Side-chain replacements in a nanobody against an ArpU family regulator

The target was an ArpU family transcriptional regulator from Furfurilactobacillus, possibly a single domain of the full protein. Its binding site was a mostly helical surface, where leucines and a tyrosine lay among charged side chains, bordered by loops.

Target sequence: MAENVNEDAVIEASKRELNKCGQLMRQAGRRMSELKSPVFDAQPKSPSYSNHTEERMAKRLDAENELRDILLAIELCDNKSKQILYDLYVDPSEYSDIEVMLHVGYQSSRYAYYKRRALLRFAEGYKQGEIFEKLETLA

Starting nanobody (VHH) sequence: QLQLVESGGGLVQAGGSMRLSCAASGSGSFYLMGWHRQAPGKQRELVAAILDDRTNYDDSVKGRFTISRDNTKNTVYLQMNSLKVEDTAVYYCARVDYSGGIRFYWGQGTQVTVSS

The predicted pose of the binder on its target:
Amino acid sequence: MAENVNEDAVIEASKRELNKCGQLMRQAGRRMSELKSPVFDAQPKSPSYSNHTEERMAKRLDAENELRDILLAIELCDNKSKQILYDLYVDPSEYSDIEVMLHVGYQSSRYAYYKRRALLRFAEGYKQGEIFEKLETLA
Amino acid sequence: QLQLVESGGGLVQAGGSMRLSCAASGSGSFYLMGWHRQAPGKQRELVAAILDDRTNYDDSVKGRFTISRDNTKNTVYLQMNSLKVEDTAVYYCARVDYSGGIRFYWGQGTQVTVSS
């Protein structure tokens, strides 16, 4: 158990990873759109285009892998935690805390408790506990 | 109309192995597939999930269970090794789609019974 790790720091780290979902989803969709484009009539590529294209492809692959890790971590959470995290961070409707609170049927203090718990559970499953390991090293 | 069809369950002795299969119909290029289980008197819990080539596992099955997929057959597998009596449950295949809101799809379930 990570006895020296500040829970507030874990929660903030979880939020930083989860808040990436919108950008990561767009990057994944843009790559899929590019795969549908015809690329079989290859034109000679300038060196500058080649370098930037390869770097962009690497960044897109990294973004897709990060998105996959986030979604896999959410899926490992208990059902209530999943519901809160999906509504807040993954659903394209960009629901507010108030809207999610009403959706799950909790009053504000109960919602705050379960949201906090969901963020801690996310960190437990994210990349085999990487958030805890990084914060323990800094402590 | 997406359908998930599980197969491969049954009776096995403790220490043995079993492979579950989940054939999926339907389209899509970005969705999570998972295996859940529900033991008598307990809530359904995820044991393994796969999204493209990345996987994650519940701690209780790490090192013993392996989730994989065969994209040519649109099929997801759960290889279960070193089975324990505690693994006895109904196992469900599940799919999560992320576009236009979160949508969940479930199979009918297949019984896995591990005898001592």

Nothing was measured; all structures and effects on binding were predicted by a model. Residues are numbered sequentially along each chain, not by an antibody scheme. Each candidate was compared with its parent, the best design up to that point.

1. The T55P/D58N variant was predicted to bind worse than the starting design. In the binder's CDR2, Thr55 had only grazed target Leu72, and Asp58 target Leu76, yet the candidate could not be placed reliably. Such light contacts explained little. Proline may have strained the backbone, but its effect could not be separated from the loss of charge at position 58.

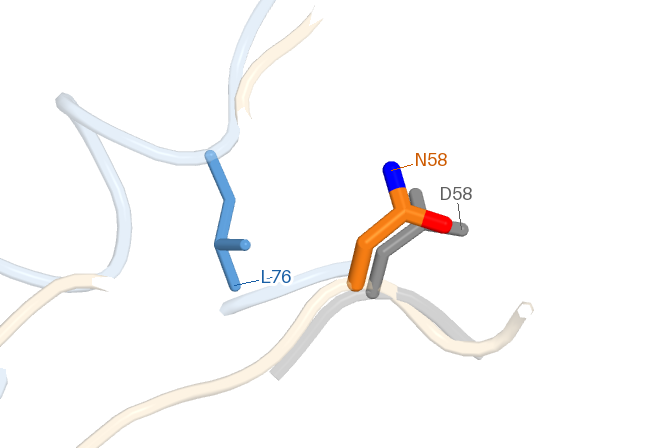
D58N beside target Leu76, with the old side chain gray, the new one orange and target residues blue, as in all close-ups. The close-ups each come from a single predicted structure, whose polar contacts are dashed; the description keeps to bonds found in a majority of the models.

2. In silico, the affinity of V96L/Y98R declined sharply relative to the parent. In CDR3, Tyr98 had rested against target Leu71 and Tyr86, while Val96 had brushed target Glu75 and Tyr86. No dependable pose remained. Putting a charge in place of an aromatic ring on a largely nonpolar patch was a plausible cause, though the larger leucine may have contributed.

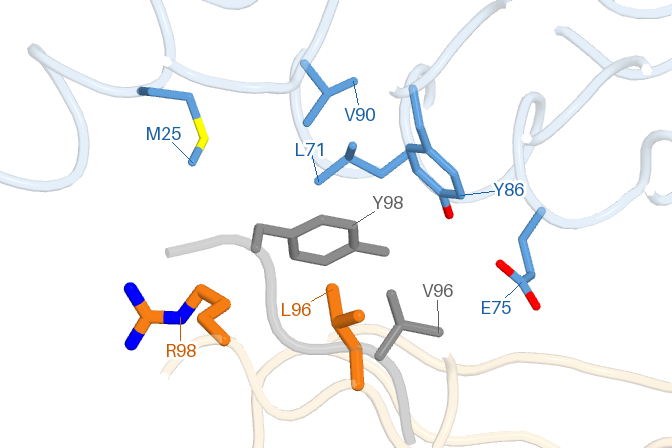
V96L/Y98R laid onto the parent's pose, near target Leu71, Glu75 and Tyr86.

3. The predicted effect of T55E/G101W was much weaker binding. Binder Thr55 had made glancing contact with target Leu72, as had Gly101 of CDR3 with target Pro92, and the candidate's position was uncertain. Tryptophan needs far more room than glycine and permits fewer backbone shapes, which may have disturbed the loop, but neither replacement was tested alone.

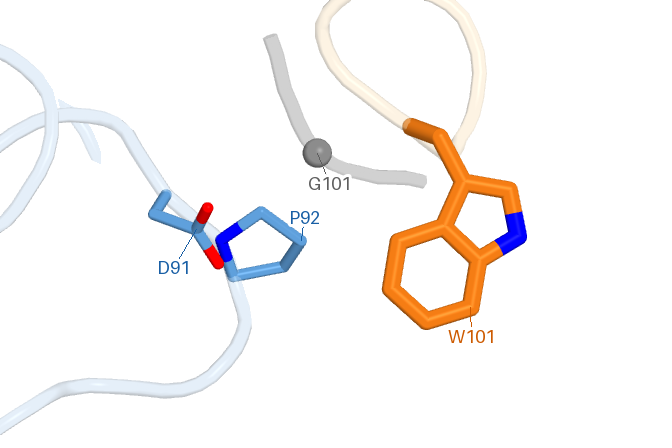
G101W superimposed on the parent's pose, beside target Asp91 and Pro92.

4. The L51W/D52W variant was expected to bind far worse. In CDR2, Leu51 had nestled against target Arg68, Leu71 and Leu72, and Asp52 had formed a salt bridge with that arginine. The model found no convincing complex, presumably because two bulky rings crowded the helix while the complementary charge disappeared.

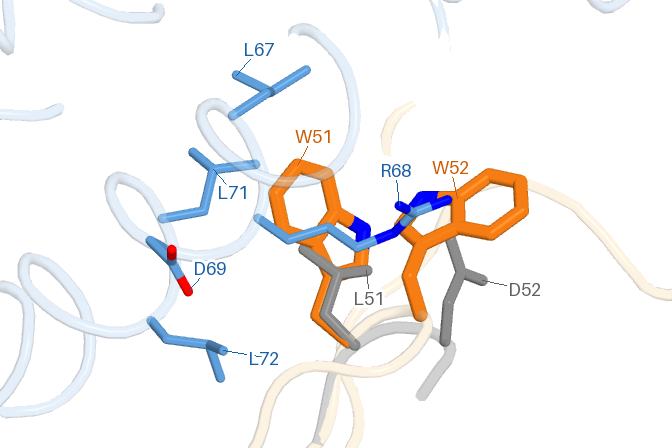
L51W/D52W overlaid on the parent's pose, facing target Arg68, Leu71 and Leu72.

5. For N56S, the prediction was poorer binding. Asn56 of CDR2 had lain against target Leu72 and Leu76 and hydrogen-bonded to the backbone of target Gly125. The serine variant had no well-defined pose. Serine may have been too short to keep that bond while remaining too polar to suit the leucines.

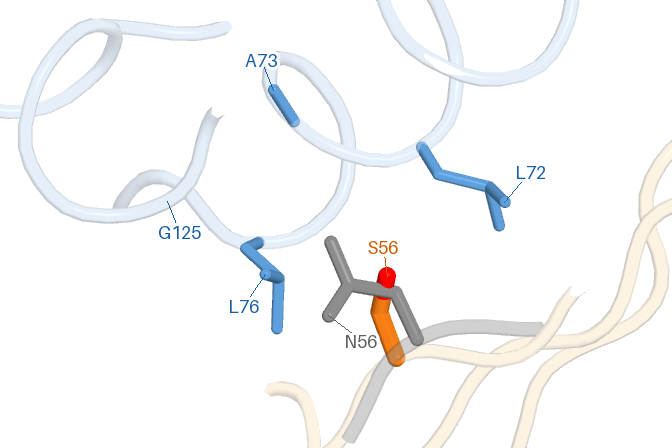
N56S among target Leu72, Ala73, Leu76 and Gly125.

6. The computed affinity of R54Y/G100R fell far below the parent's. Arg54 of CDR2 had contacted target Asn65 and Arg68 and formed a salt bridge with Asp69, whereas Gly100 of CDR3 had no consistent partner. The candidate could not be positioned with confidence. Tyrosine cannot supply that ion pair, a likely cost, although the new arginine may also have interfered.

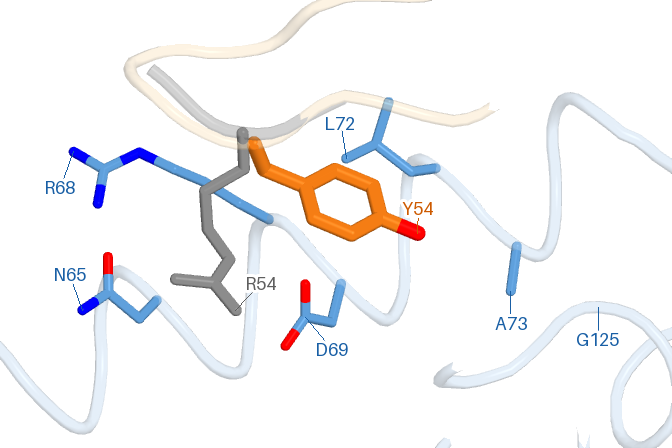
R54Y laid onto the parent's pose, near target Asn65, Arg68 and Asp69.

7. The modelled effect of S29G/L32T was stronger binding. In CDR1, position 29 had no lasting target contact before or after. Leu32 had pressed against target Leu72 and Glu75, which Thr32 only skimmed. A smaller, more polar residue may have sat more comfortably beside the glutamate, or glycine may have relaxed the loop; the contacts did not settle the matter. This candidate became the parent.

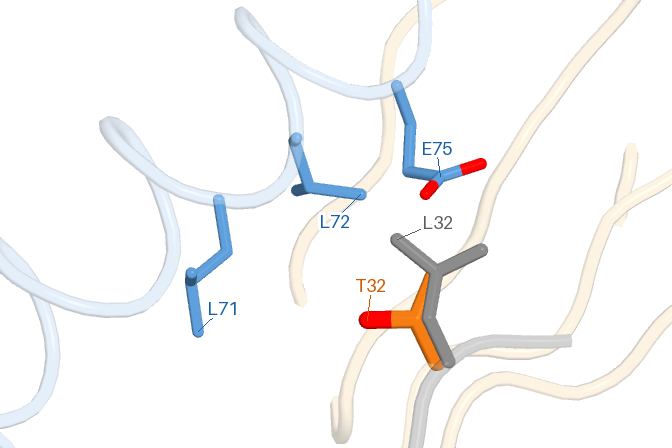
L32T opposite target Leu71, Leu72 and Glu75.

8. The N56A variant was expected to bind better than its parent. Binder Asn56 had contacted target Leu76 and hydrogen-bonded to the Gly125 backbone. Ala56 gave up that bond but lay against both target Leu72 and Leu76, and the backbone of framework Arg44 gained a hydrogen bond to target Asn79. Since serine had fared worse, albeit in an earlier parent, the leucines seemed to favor nonpolar character over smallness alone. N56A was carried forward.

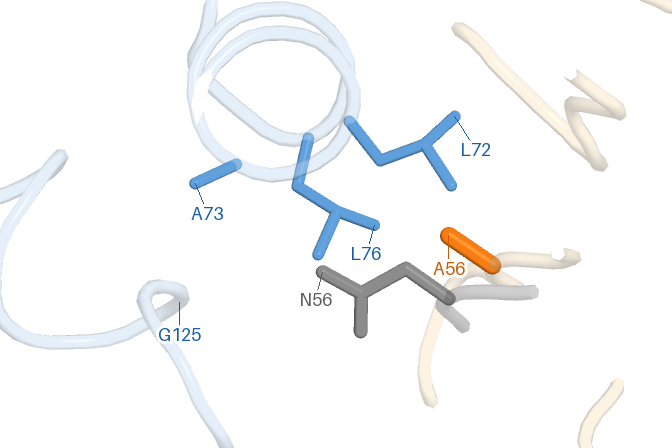
N56A with target Leu72, Ala73, Leu76 and Gly125.

9. The G100E/I102V variant was predicted to bind more tightly. In CDR3, Val102 kept the isoleucine's contacts with target Tyr86, Val90 and Asp91, including a backbone hydrogen bond to Asp91. Glu100 lightly touched target Leu35 as well as Pro92, which glycine had already brushed. Elsewhere, binder Arg54 came near the like charge of target Arg68, ordinarily a penalty. These shifts did not account for the gain, but both replacements were kept.

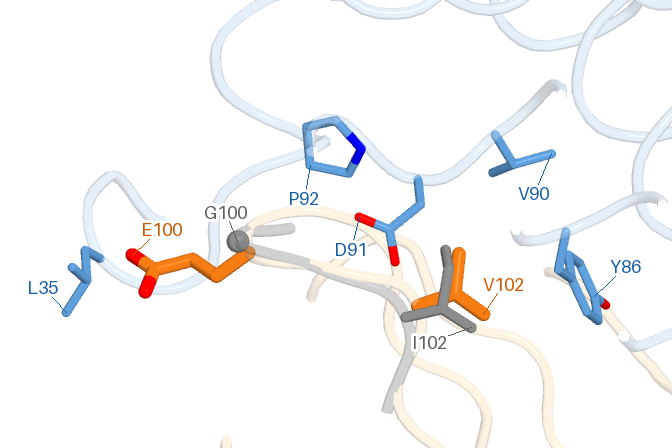
G100E/I102V near target Leu35, Tyr86, Val90, Asp91 and Pro92.

10. In silico, affinity declined with Y98F. Binder Phe98 retained the tyrosine's contacts with target Leu71 and Tyr86 and added Met25 and Val90. Further packing appeared elsewhere, though binder Phe30 lost touch with target Met32. The contacts gave no clear reason for the decline. The hydroxyl seemed to matter despite having no identified hydrogen bond to the target, and broader packing did not compensate.

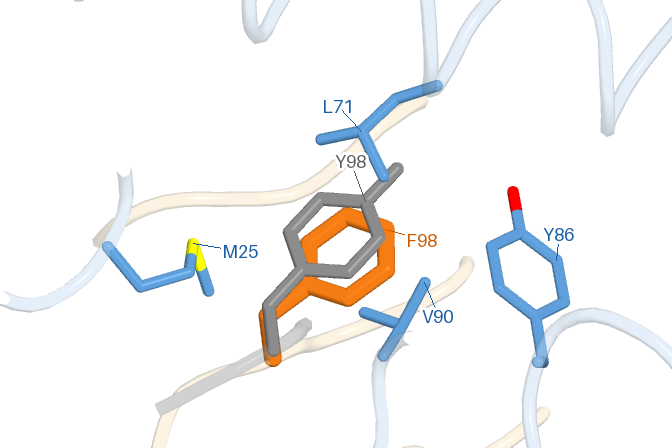
Y98F among target Met25, Leu71, Tyr86 and Val90.

11. The computed consequence of G28I was much weaker binding. Gly28 of CDR1 had scarcely met target Glu34, yet the isoleucine variant had no trustworthy pose. So marginal a contact could not explain the loss; the loop may have needed a backbone conformation that a β-branched residue adopts poorly.

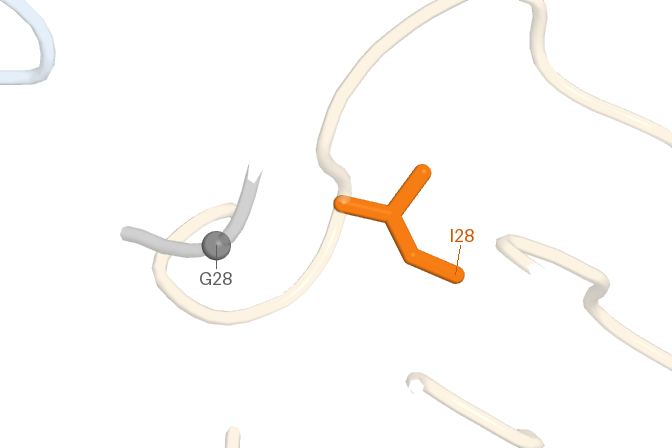
G28I overlaid on the parent's pose, with no target residue close enough to be drawn.

12. The L51V/A56I variant bound less well in the model. In CDR2, Val51 still reached target Arg68 and Leu72 but no longer Leu71, while Ile56 met the same target leucines as alanine. Among other shifts, binder Phe30 lost its packing against target Met32 and Arg68. The shorter reach of valine was a plausible cause, although extra bulk at position 56 could also have displaced the binder.

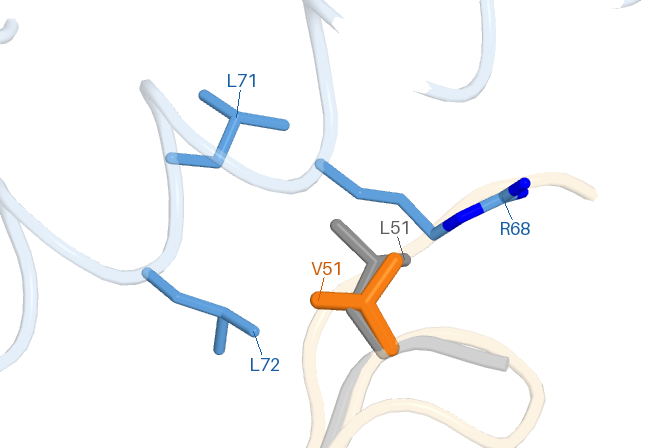
L51V facing target Arg68, Leu71 and Leu72.

13. For F30K/S99N, the prediction was far poorer binding. Phe30 of CDR1 had lain among target Met32, Leu67, Arg68 and Leu71, with a main-chain hydrogen bond to Arg31, and Ser99 of CDR3 had rested on target Ser33. No reliable complex emerged. Lysine probably suited this mostly hydrophobic, arginine-flanked patch badly, though the share due to S99N was unknown.

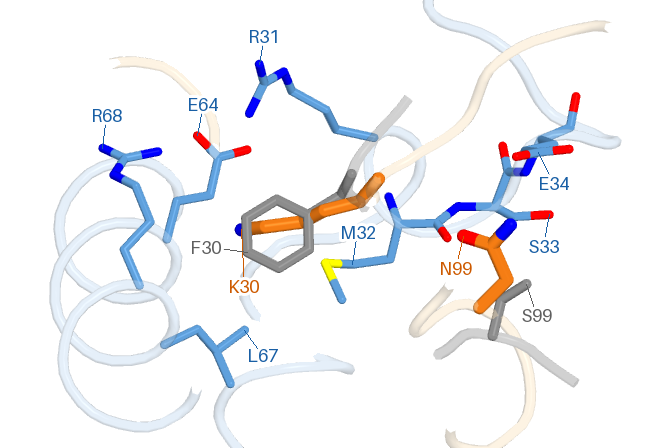
F30K/S99N superimposed on the parent's pose, near target Arg31, Met32, Ser33, Leu67 and Arg68.

14. The computed affinity of L51K dropped steeply relative to the parent. Binder Leu51 had fitted against target Arg68, Leu71 and Leu72, and this replacement alone left the pose unresolved. Lysine would have brought a positive charge against the leucines and next to the arginine, so desolvation and repulsion were both likely costs.

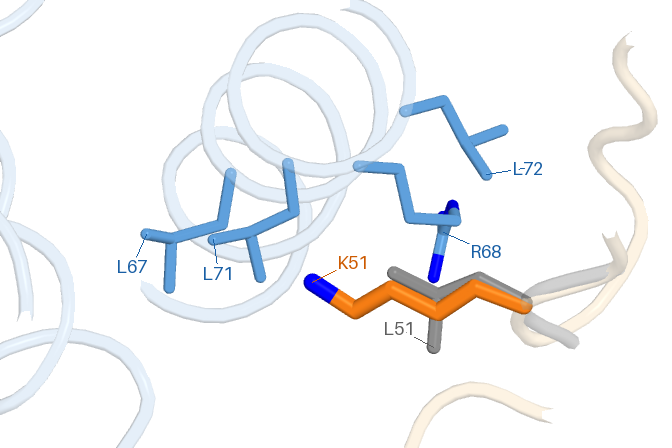
L51K laid onto the parent's pose, against target Leu67, Arg68, Leu71 and Leu72.

15. The expected effect of Y98F/S99D was weaker binding. Binder Phe98 again added target Met25 and Val90 to its contacts, while Asp99 lost the serine's contact with target Ser33, and framework Leu46 parted from target Glu75. Because Y98F had already been unfavorable alone, the decline could not be assigned to the aspartate.

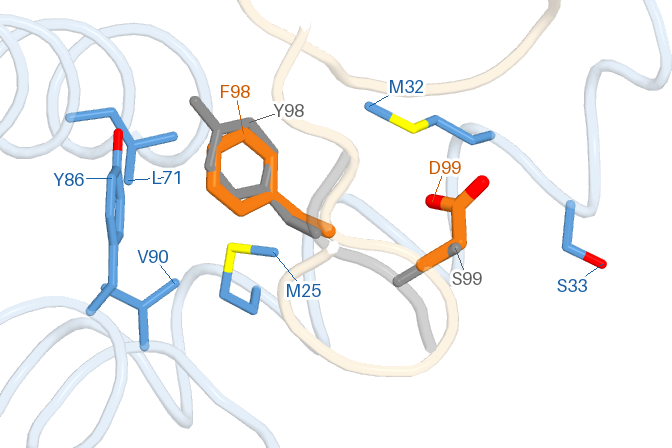
Y98F/S99D near target Met25, Ser33, Leu71, Tyr86 and Val90.

16. The T32Y/L51Y variant bound far worse in the model. Binder Thr32 had just reached target Leu72 and Glu75, and Leu51 had covered target Arg68, Leu71 and Leu72. With both enlarged, no secure placement was found. As with the paired tryptophans, crowding against the helix was a reasonable inference, but neither tyrosine was examined separately.

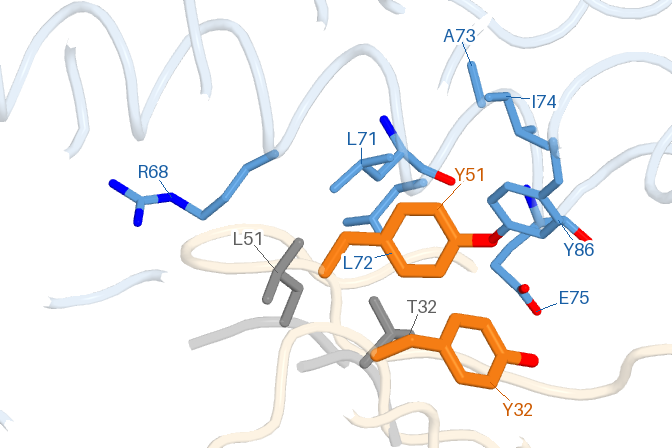
T32Y/L51Y overlaid on the parent's pose, along target Arg68, Leu71, Leu72 and Glu75.

The best design overall was candidate 9, which carried S29G/L32T/N56A/G100E/I102V and was predicted to bind far better than the starting nanobody.

Final sequence: QLQLVESGGGLVQAGGSMRLSCAASGSGGFYTMGWHRQAPGKQRELVAAILDDRTAYDDSVKGRFTISRDNTKNTVYLQMNSLKVEDTAVYYCARVDYSEGVRFYWGQGTQVTVSS

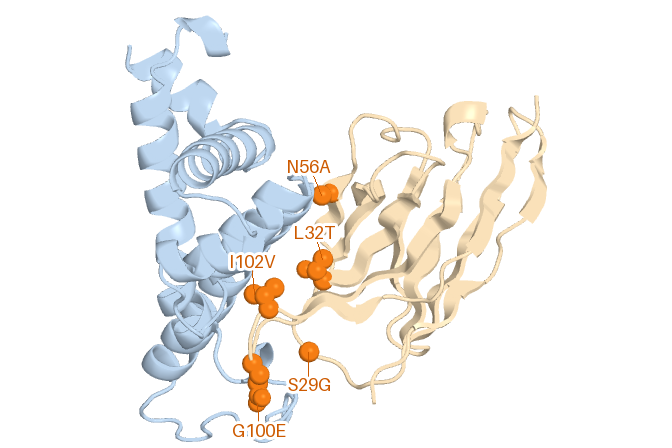
The final complex, with the target pale blue, the binder pale orange and the side chains that differ from the start as orange spheres.

The predictions favored a binder that covered the target's Leu67, Leu71, Leu72 and Leu76 with closely sized nonpolar groups: an aromatic ring at position 30, leucine at 51 and alanine at 56, supported by framework Leu46. Around target Tyr86, the preferred binder placed Tyr98, with its hydroxyl intact, together with Val102 and Phe104. Binder Asp52 and Arg54 supplied opposite charges for target Arg68 and Asp69, while framework His36 and the Arg44 backbone hydrogen-bonded to target Lys82 and Asn79, respectively. In the binder's loops, Gly29 with Thr32, and Glu100 with Val102, were favored as pairs, their separate contributions unknown.

The predictions disfavored lysine at binder position 51, serine at 56, phenylalanine at 98 and isoleucine in place of Gly28. On the less certain evidence of paired replacements, they also argued against positive charge at 30 or 98, large rings at 32, 51, 52 or 101, and the loss of either salt bridge.